The target is a DUF4097 domain-containing protein from Zunongwangia.

Target sequence: MISGNVELKKYDGELALKTISGNLDITMKKAEIDAKTLTGTIYSDLDINEIKTHKNSSISSRVQGIVSNGSERAKLETISGNIYMRKE

Starting minibinder: SFSKLVEKFERIFERLDKLDDDDEDAAEDLRREAREFMREAREFLRENGYSPNSKVASEDDDDDRITVFEFKDGGDGLALNLVEFRKKSQ

Computed backbone of the complex, before any changes:
């Protein structure tokens, strides 16, 4: 990890990542995702099905949805960083 | 104390969870609280001799949960990371 970034590749189980000034860069196959940032941007190349929440406002951004019928939760939160969700 | 620092960190994210996307005053207050917390955390870490890239791990045996709190100094500033995951039985 560089400059406070958190990078995870191939994890198993439920996950919660929180950072105030770092970026979150997570590679996943399947999950129930909940990503939120106060001042950053959420980027994803995932095929997110059943999008429950997708908001990009001047105040905050949030993405909730299901990837590949995943049932295990991945909660990703940052205050001032970006969130990158990548396809495996 | 260190535990009070972690409590403040978690409180910031509790506020983020509760933040309405149309409440600009609450968002501004949260941004200000986060900036003040990072300033306090940096000073606490210096005064108490925590080195950069240190980790503090906590296990909750009742929930099979592992929590790791990381302090990262990446040259551009301090980053504080909280990683929680639940072990899977295989």
């Amino acid at each position: 990890m560089i400059s406070g970034n958190v990078e995870l590749k191939k994890y198993d189980g439920e996950l919660a990542l929180k950072t105030i000034s770092g970026n979150l860069d997570i590679t996943m196959k399947k999950a129930e995702i909940d990503a939120k940032t106060l001042t950053g941007t959420i980027y994803s190349d995932l095929d997110i099905n059943e999008i429950k929440t997708h908001k990009n406002s001047s105040i905050s951004s949030r993405v909730q949805g299901i990837v590949s019928n995943g049932s295990e939760r991945a909660k990703l939160e940052t205050i001032s960083g970006n969130i990158y969700m990548r396809k495996e | 104390s260190f535990s009070k620092l972690v409590e403040k960190f978690e409180r910031i994210f509790e506020r983020l969870d509760k933040l309405d996307d149309d409440d600009e005053d609450a968002a501004e207050d949260l941004r200000r609280e986060a900036r003040e917390f990072m300033r306090e955390a940096r000073e606490f870490l210096r005064e108490n001799g925590y080195s950069p890239n240190s980790k503090v791990a906590s296990e909750d045996d009742d929930d099979d949960r592992i929590t790791v709190f990381e302090f990262k100094d990446g040259g551009d500033g301090l980053a504080l990371n909280l990683v929680e995951f639940r072990k899977k039985s295989q």

All structures and binding effects described here are computed, so however plausible they seem, they remain unmeasured predictions.

## Variant 1: A79N

Binder Ala79, in strand 3, rests against target Gly4. What does the polar mutation A79N do?

Result: Predicted binding is essentially unchanged. Asn79 hydrogen-bonds to target Ser21, but the backbone of binder Leu78 loses its bond to that serine, so the exchange may cancel out.

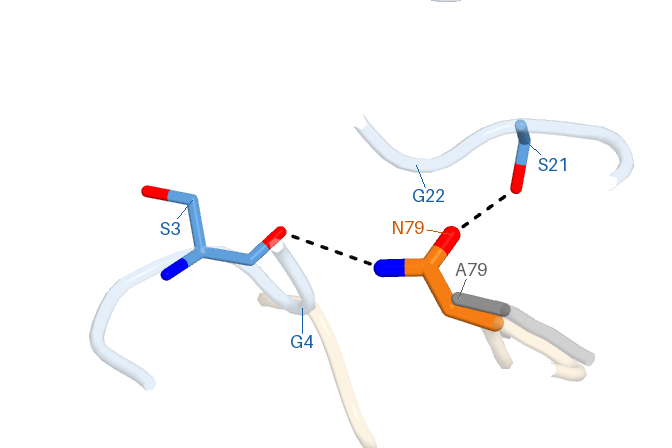
A79N near target Gly4 and Ser21, with the old side chain gray, the new one orange and target residues blue. Here and below, any dashes link polar atoms that lie close in one sampled model; the text follows the consensus of the predictions, so the two can differ.

## Variant 2: N81V

Binder Asn81, in strand 3, touches target Val6 and hydrogen-bonds to Thr19. How does the nonpolar N81V compare?

Result: The variant is predicted to bind about as well as the parent sequence. Val81 packs against both residues, and binder Phe85 gains target Leu8. Added packing may offset the missing hydrogen bond.

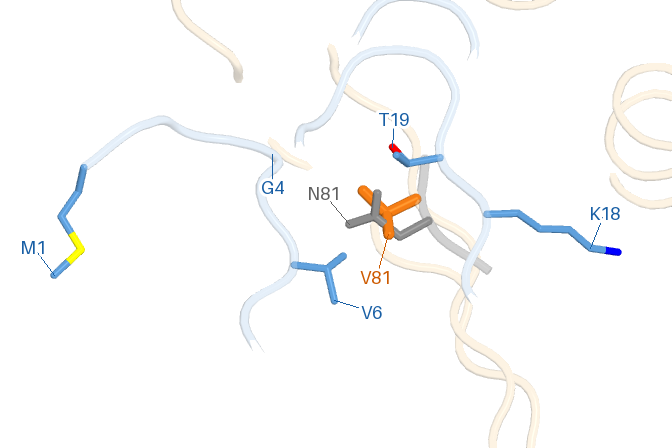
N81V beside target Val6 and Thr19.

## Variant 3: L82M

In strand 3, binder Leu82 pairs its backbone with target Lys18 and also packs against it. Does L82M matter?

Result: No real change in binding is predicted. Met82 loses the packing but keeps the backbone bond, which is probably the more important contact.

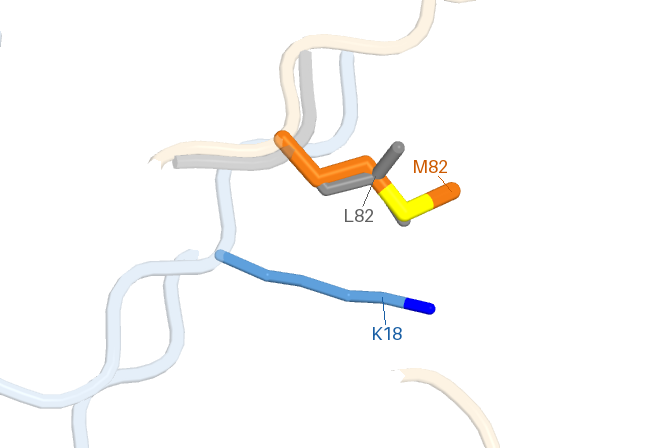
L82M next to target Lys18.

## Variant 4: F13Y/A27W

Binder Phe13, in helix 1, lies against target Lys18, Thr19, Ile20, Glu77, Thr78 and Ile79. Binder Ala27, in helix 2, only grazes target Leu38 and Ile59. What follows from F13Y/A27W?

Result: The pair is predicted to weaken binding greatly, and the binder can no longer be placed reliably. A buried hydroxyl or a crowded tryptophan could be responsible, but neither mutation is tested alone.

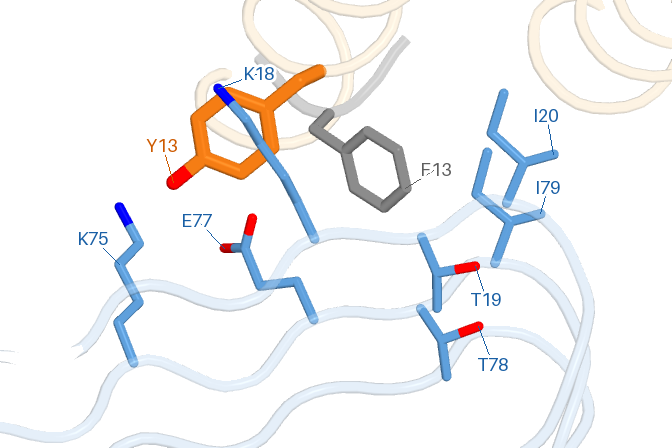
F13Y among target residues including Lys18, Ile20, Glu77 and Ile79.

## Variant 5: E24K/N81E

Binder Glu24, in helix 2, contacts target Ile59, while binder Asn81 meets target Val6 and Thr19. How do the charge changes of E24K/N81E fare?

Result: Binding is predicted to stay level. Both new side chains touch the same partners, suggesting tolerance of charge, though the side-chain bond to Thr19 goes. Binder Leu80 also loses its backbone bond to Thr19, while binder Lys72 gains a bond to the backbone of target Asn5.

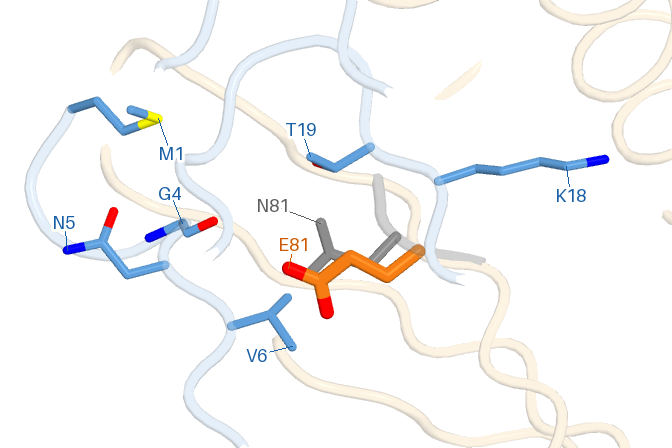
N81E with target Val6 and Thr19.

## Variant 6: F13M/K72P

Binder Phe13 spans target segments 18–20 and 77–79, and binder Lys72, in strand 2, just brushes target Gly4. What is the effect of F13M/K72P?

Result: This combination is predicted to weaken binding. The binder shifts, Met13 keeps only segment 77–79, and Pro72 skims target Ser3. Despite new contacts from binder Phe9 and Glu10, binder Ile12 and Leu16 let go of target Ile79 and Lys36, respectively. Losing the ring may loosen helix 1, but proline could also distort its strand.

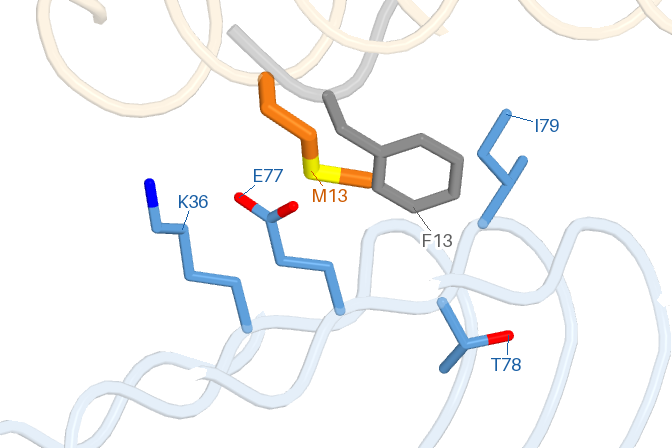
F13M near target Glu77, Thr78 and Ile79, with the old binder laid onto the new pose.

## Variant 7: F85K

Binder Phe85, in strand 3, sits against target Leu15. What happens when F85K replaces the ring with a charged chain?

Result: Predicted binding hardly moves. Lys85 leans on target Tyr11 instead, so an aromatic ring seems dispensable here. A salt bridge forms between binder Lys88 and target Asp12, while one between binder Asp21 and target Lys55 breaks.

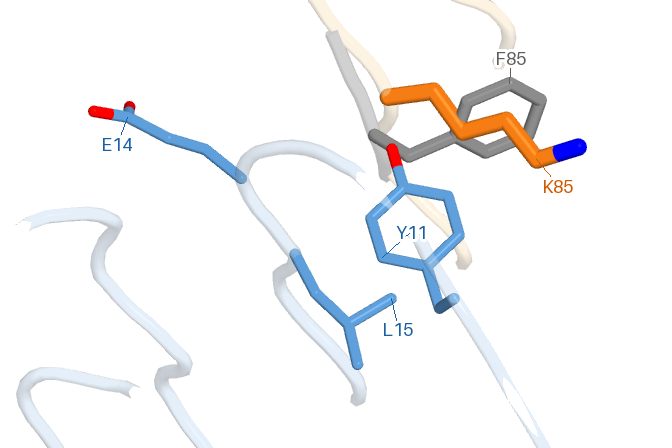
F85K beside target Tyr11 and Leu15.

## Variant 8: A79F

Binder Ala79 has just one packing partner, target Gly4. How does the much bulkier A79F behave?

Result: The mutation is predicted to have little effect on binding. Phe79 lies against target Ser21 and Gly22, while binder Leu16 loses touch with target Glu77. These small loop residues probably offer room but little hydrophobic surface.

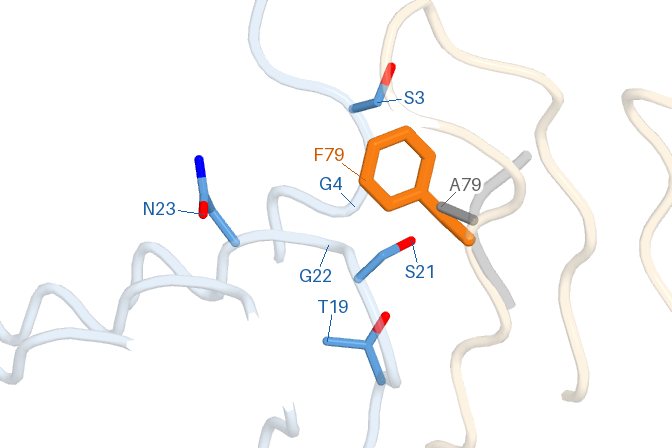
A79F near target Gly4, Ser21 and Gly22.

## Variant 9: D22K

Binder Asp22, in a loop, has only a glancing contact with target Ile59. Does reversing its charge with D22K make a difference?

Result: The prediction shows comparable binding. Lys22 stays just as peripheral, which likely makes its charge unimportant. Elsewhere, binder Lys88 gains a salt bridge to target Asp12, and binder Leu19 loses its backbone bond to target Lys36.

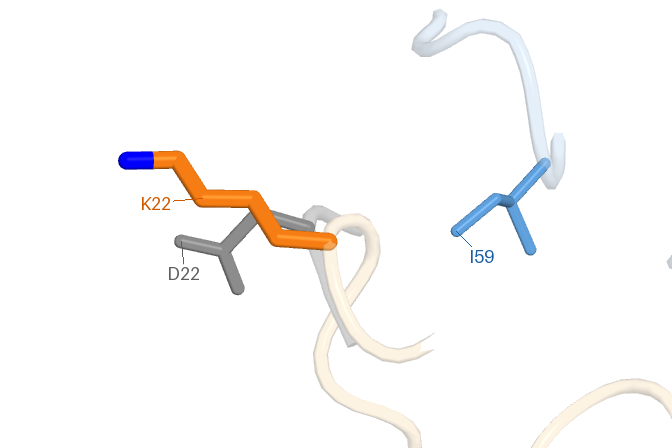
D22K next to target Ile59.

## Variant 10: V83L

Binder Val83, in strand 3, packs against target Leu17. What does the extra carbon of V83L bring?

Result: V83L is predicted to strengthen binding and is carried forward in the parent sequence. Leu83 reaches target Val6 as well as Leu17, probably filling this hydrophobic patch more fully. Binder Phe85 moves from target Leu15 to Tyr11, and the backbone of binder Arg86 also bonds to Tyr11.

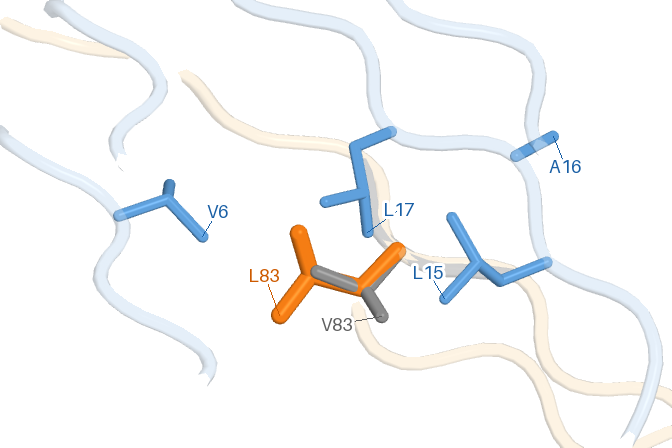
V83L with target Val6 and Leu17.

## Variant 11: S51R

Binder Ser51 lies in a loop with no lasting target contact. What comes of the longer, charged S51R?

Result: The mutation is predicted to be neutral for binding. Arg51 finds no steady partner either, presumably because the target is too far away.

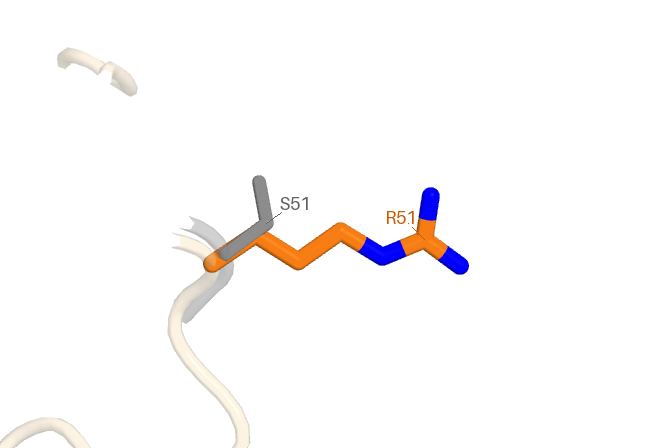
S51R, with no target residue near enough to draw.

## Variant 12: N81V

With Leu83 in place, binder Asn81 touches target Val6 and hydrogen-bonds to both Thr19 and the backbone of Gly4. How does N81V fare in this setting?

Result: Here it is predicted to weaken binding. Val81 touches all three residues but cannot replace the hydrogen bonds, and binder Phe85 and Arg86 lose target Tyr11. The same mutation is neutral in variant 2, perhaps because that parent sequence has neither the Gly4 bond nor the Tyr11 contacts to lose.

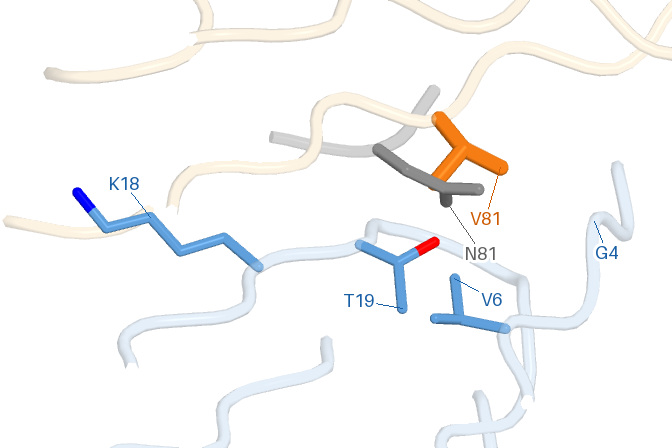
N81V among target Gly4, Val6 and Thr19.

## Variant 13: F9H

Binder Phe9, in helix 1, covers target Lys18 and Ile20. How does the smaller, more polar ring of F9H compare?

Result: Weaker binding is predicted. His9 keeps both partners, so the contacts alone do not explain it. Histidine may be a poorer match for isoleucine and the nonpolar stem of lysine.

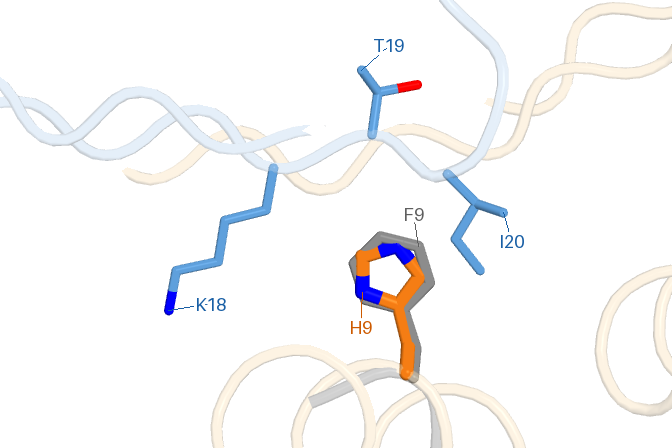
F9H against target Lys18 and Ile20.

## Variant 14: E7R/K8R

Binder Glu7 and Lys8, in helix 1, make no stable contact with the target. Does E7R/K8R alter anything?

Result: The added positive charge is predicted to leave binding much the same. Neither arginine engages the target, probably because these positions face away from it.

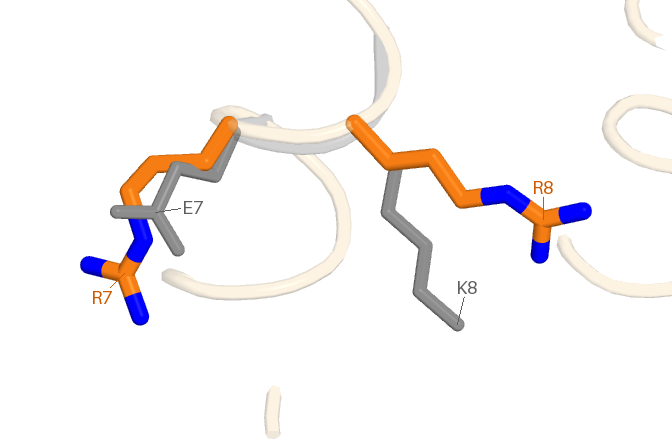
E7R/K8R, with no target residue within drawing range.

## Variant 15: L83F

Binder Leu83 spans target Val6 and Leu17. What does a further increase in size, L83F, do?

Result: Phenylalanine is predicted to weaken binding. It keeps both partners, but binder Arg86 loses its backbone bond to target Tyr11, and binder Asp21 its salt bridge to target Lys55. Leucine may be the best fit of the three, with valine too short and the rigid ring too bulky.

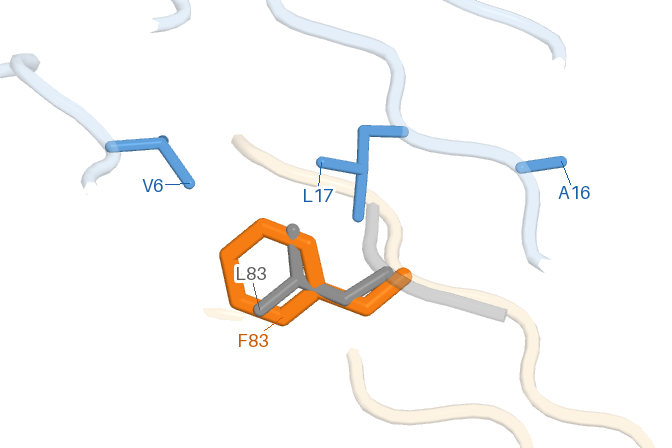
L83F beside target Val6 and Leu17.

## Variant 16: M38K/L80I

Binder Met38, in helix 2, packs against target Ile20, and binder Leu80, in strand 3, pairs with that residue's backbone. What is the outcome of M38K/L80I?

Result: Together they are predicted to strengthen binding, and both join the parent sequence. Lys38 retains Ile20 and adds packing and a hydrogen bond with target Ser21, which loses its bond to binder Leu78. Ile80 keeps the backbone pairing. Lysine's nonpolar stem and polar tip may suit this spot, and isoleucine generally favors strands, but their contributions cannot be separated.

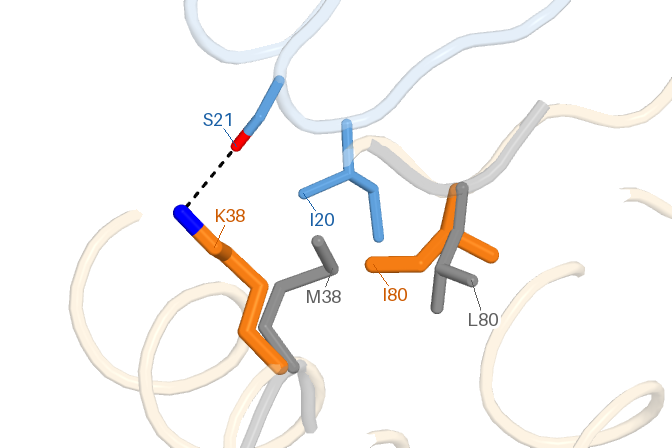
M38K/L80I near target Ile20 and Ser21.

## Variant 17: E28R/L30I

In helix 2, binder Glu28 has no regular target partner, while binder Leu30 touches target Leu38. How does E28R/L30I perform?

Result: Predicted binding matches that of the parent sequence fairly closely. Arg28 stays unengaged and Ile30 keeps Leu38, which seems to accept either shape. Binder Asp21 loses a backbone bond to target Ser57.

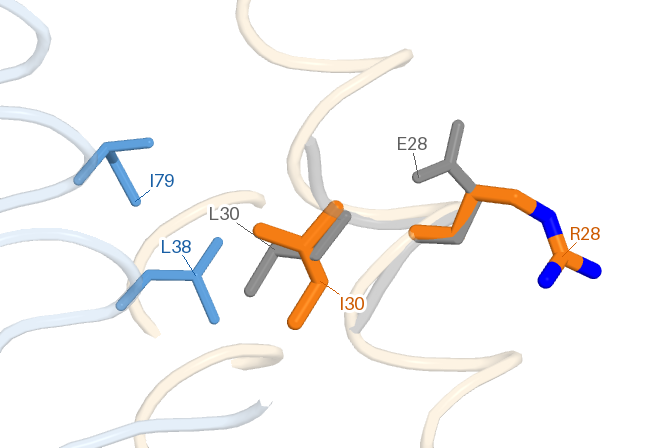
E28R/L30I near target Leu38 and Ile79.

## Variant 18: R31L

Binder Arg31, in helix 2, lies against target Leu38 and Thr39. What does removing its charge with R31L do?

Result: Little difference in binding is predicted. Leu31 keeps both partners, suggesting that arginine contributes mainly through its carbon chain. Binder Leu16 picks up target Glu77, and binder Asp21 gains target His54 but loses its bond to Ser57.

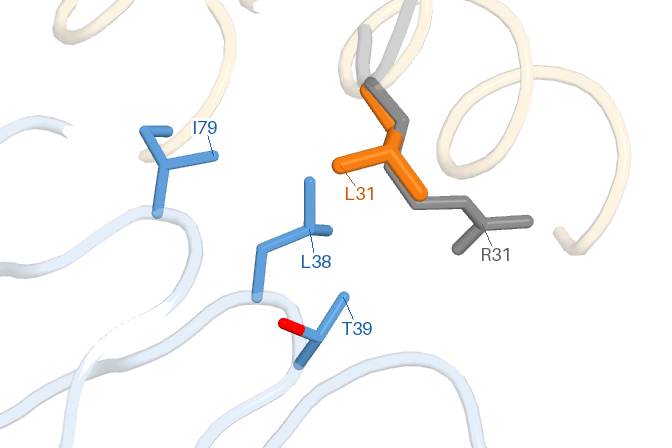
R31L with target Leu38 and Thr39.

## The best design

Variant 16 is the best overall, carrying M38K/L80I/V83L. It has a confidently modelled interface and is predicted to bind far more strongly than the starting minibinder.

Final sequence: SFSKLVEKFERIFERLDKLDDDDEDAAEDLRREAREFKREAREFLRENGYSPNSKVASEDDDDDRITVFEFKDGGDGLAINLLEFRKKSQ

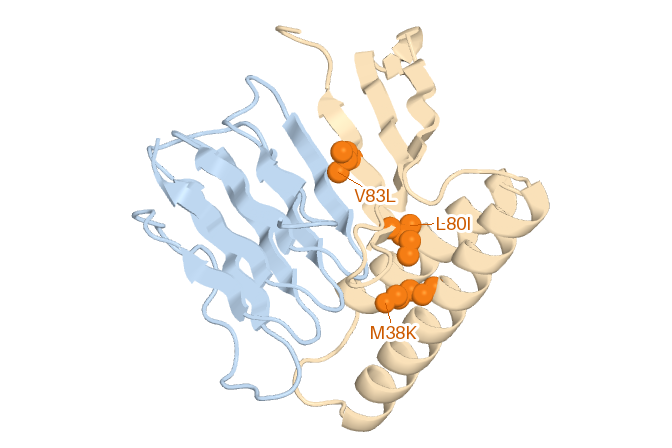
The final complex, with the target pale blue, the binder pale orange and side chains that differ from the start as orange spheres.

## What this target wants

The predictions favor a binder strand that pairs with the target's backbone, joining binder positions 80, 82, 84 and 86 to target Ile20, Lys18, Ala16 and Glu14. Along this strand, they prefer leucine at 83, between target Val6 and Leu17, and asparagine at 81 beside it, bonding to target Thr19.

On the binder's helices, the favored arrangement has Phe9 and Phe13 over target Lys18 and Ile20, with Phe13 also reaching target residues 77–79, though its role is never isolated. Binder Leu16, Leu30 and Arg31 supply nonpolar contact with target Leu38. Lysine at binder position 38, reaching target Ser21, is favored together with isoleucine at 80.

The predictions argue against histidine at binder position 9, phenylalanine at 83, valine at 81 alongside Leu83, and the pairs F13Y/A27W and F13M/K72P. Binder positions 79, 82 and 85 tolerate the replacements tried, and changing charge at the interface's edge or away from it brings no predicted gain.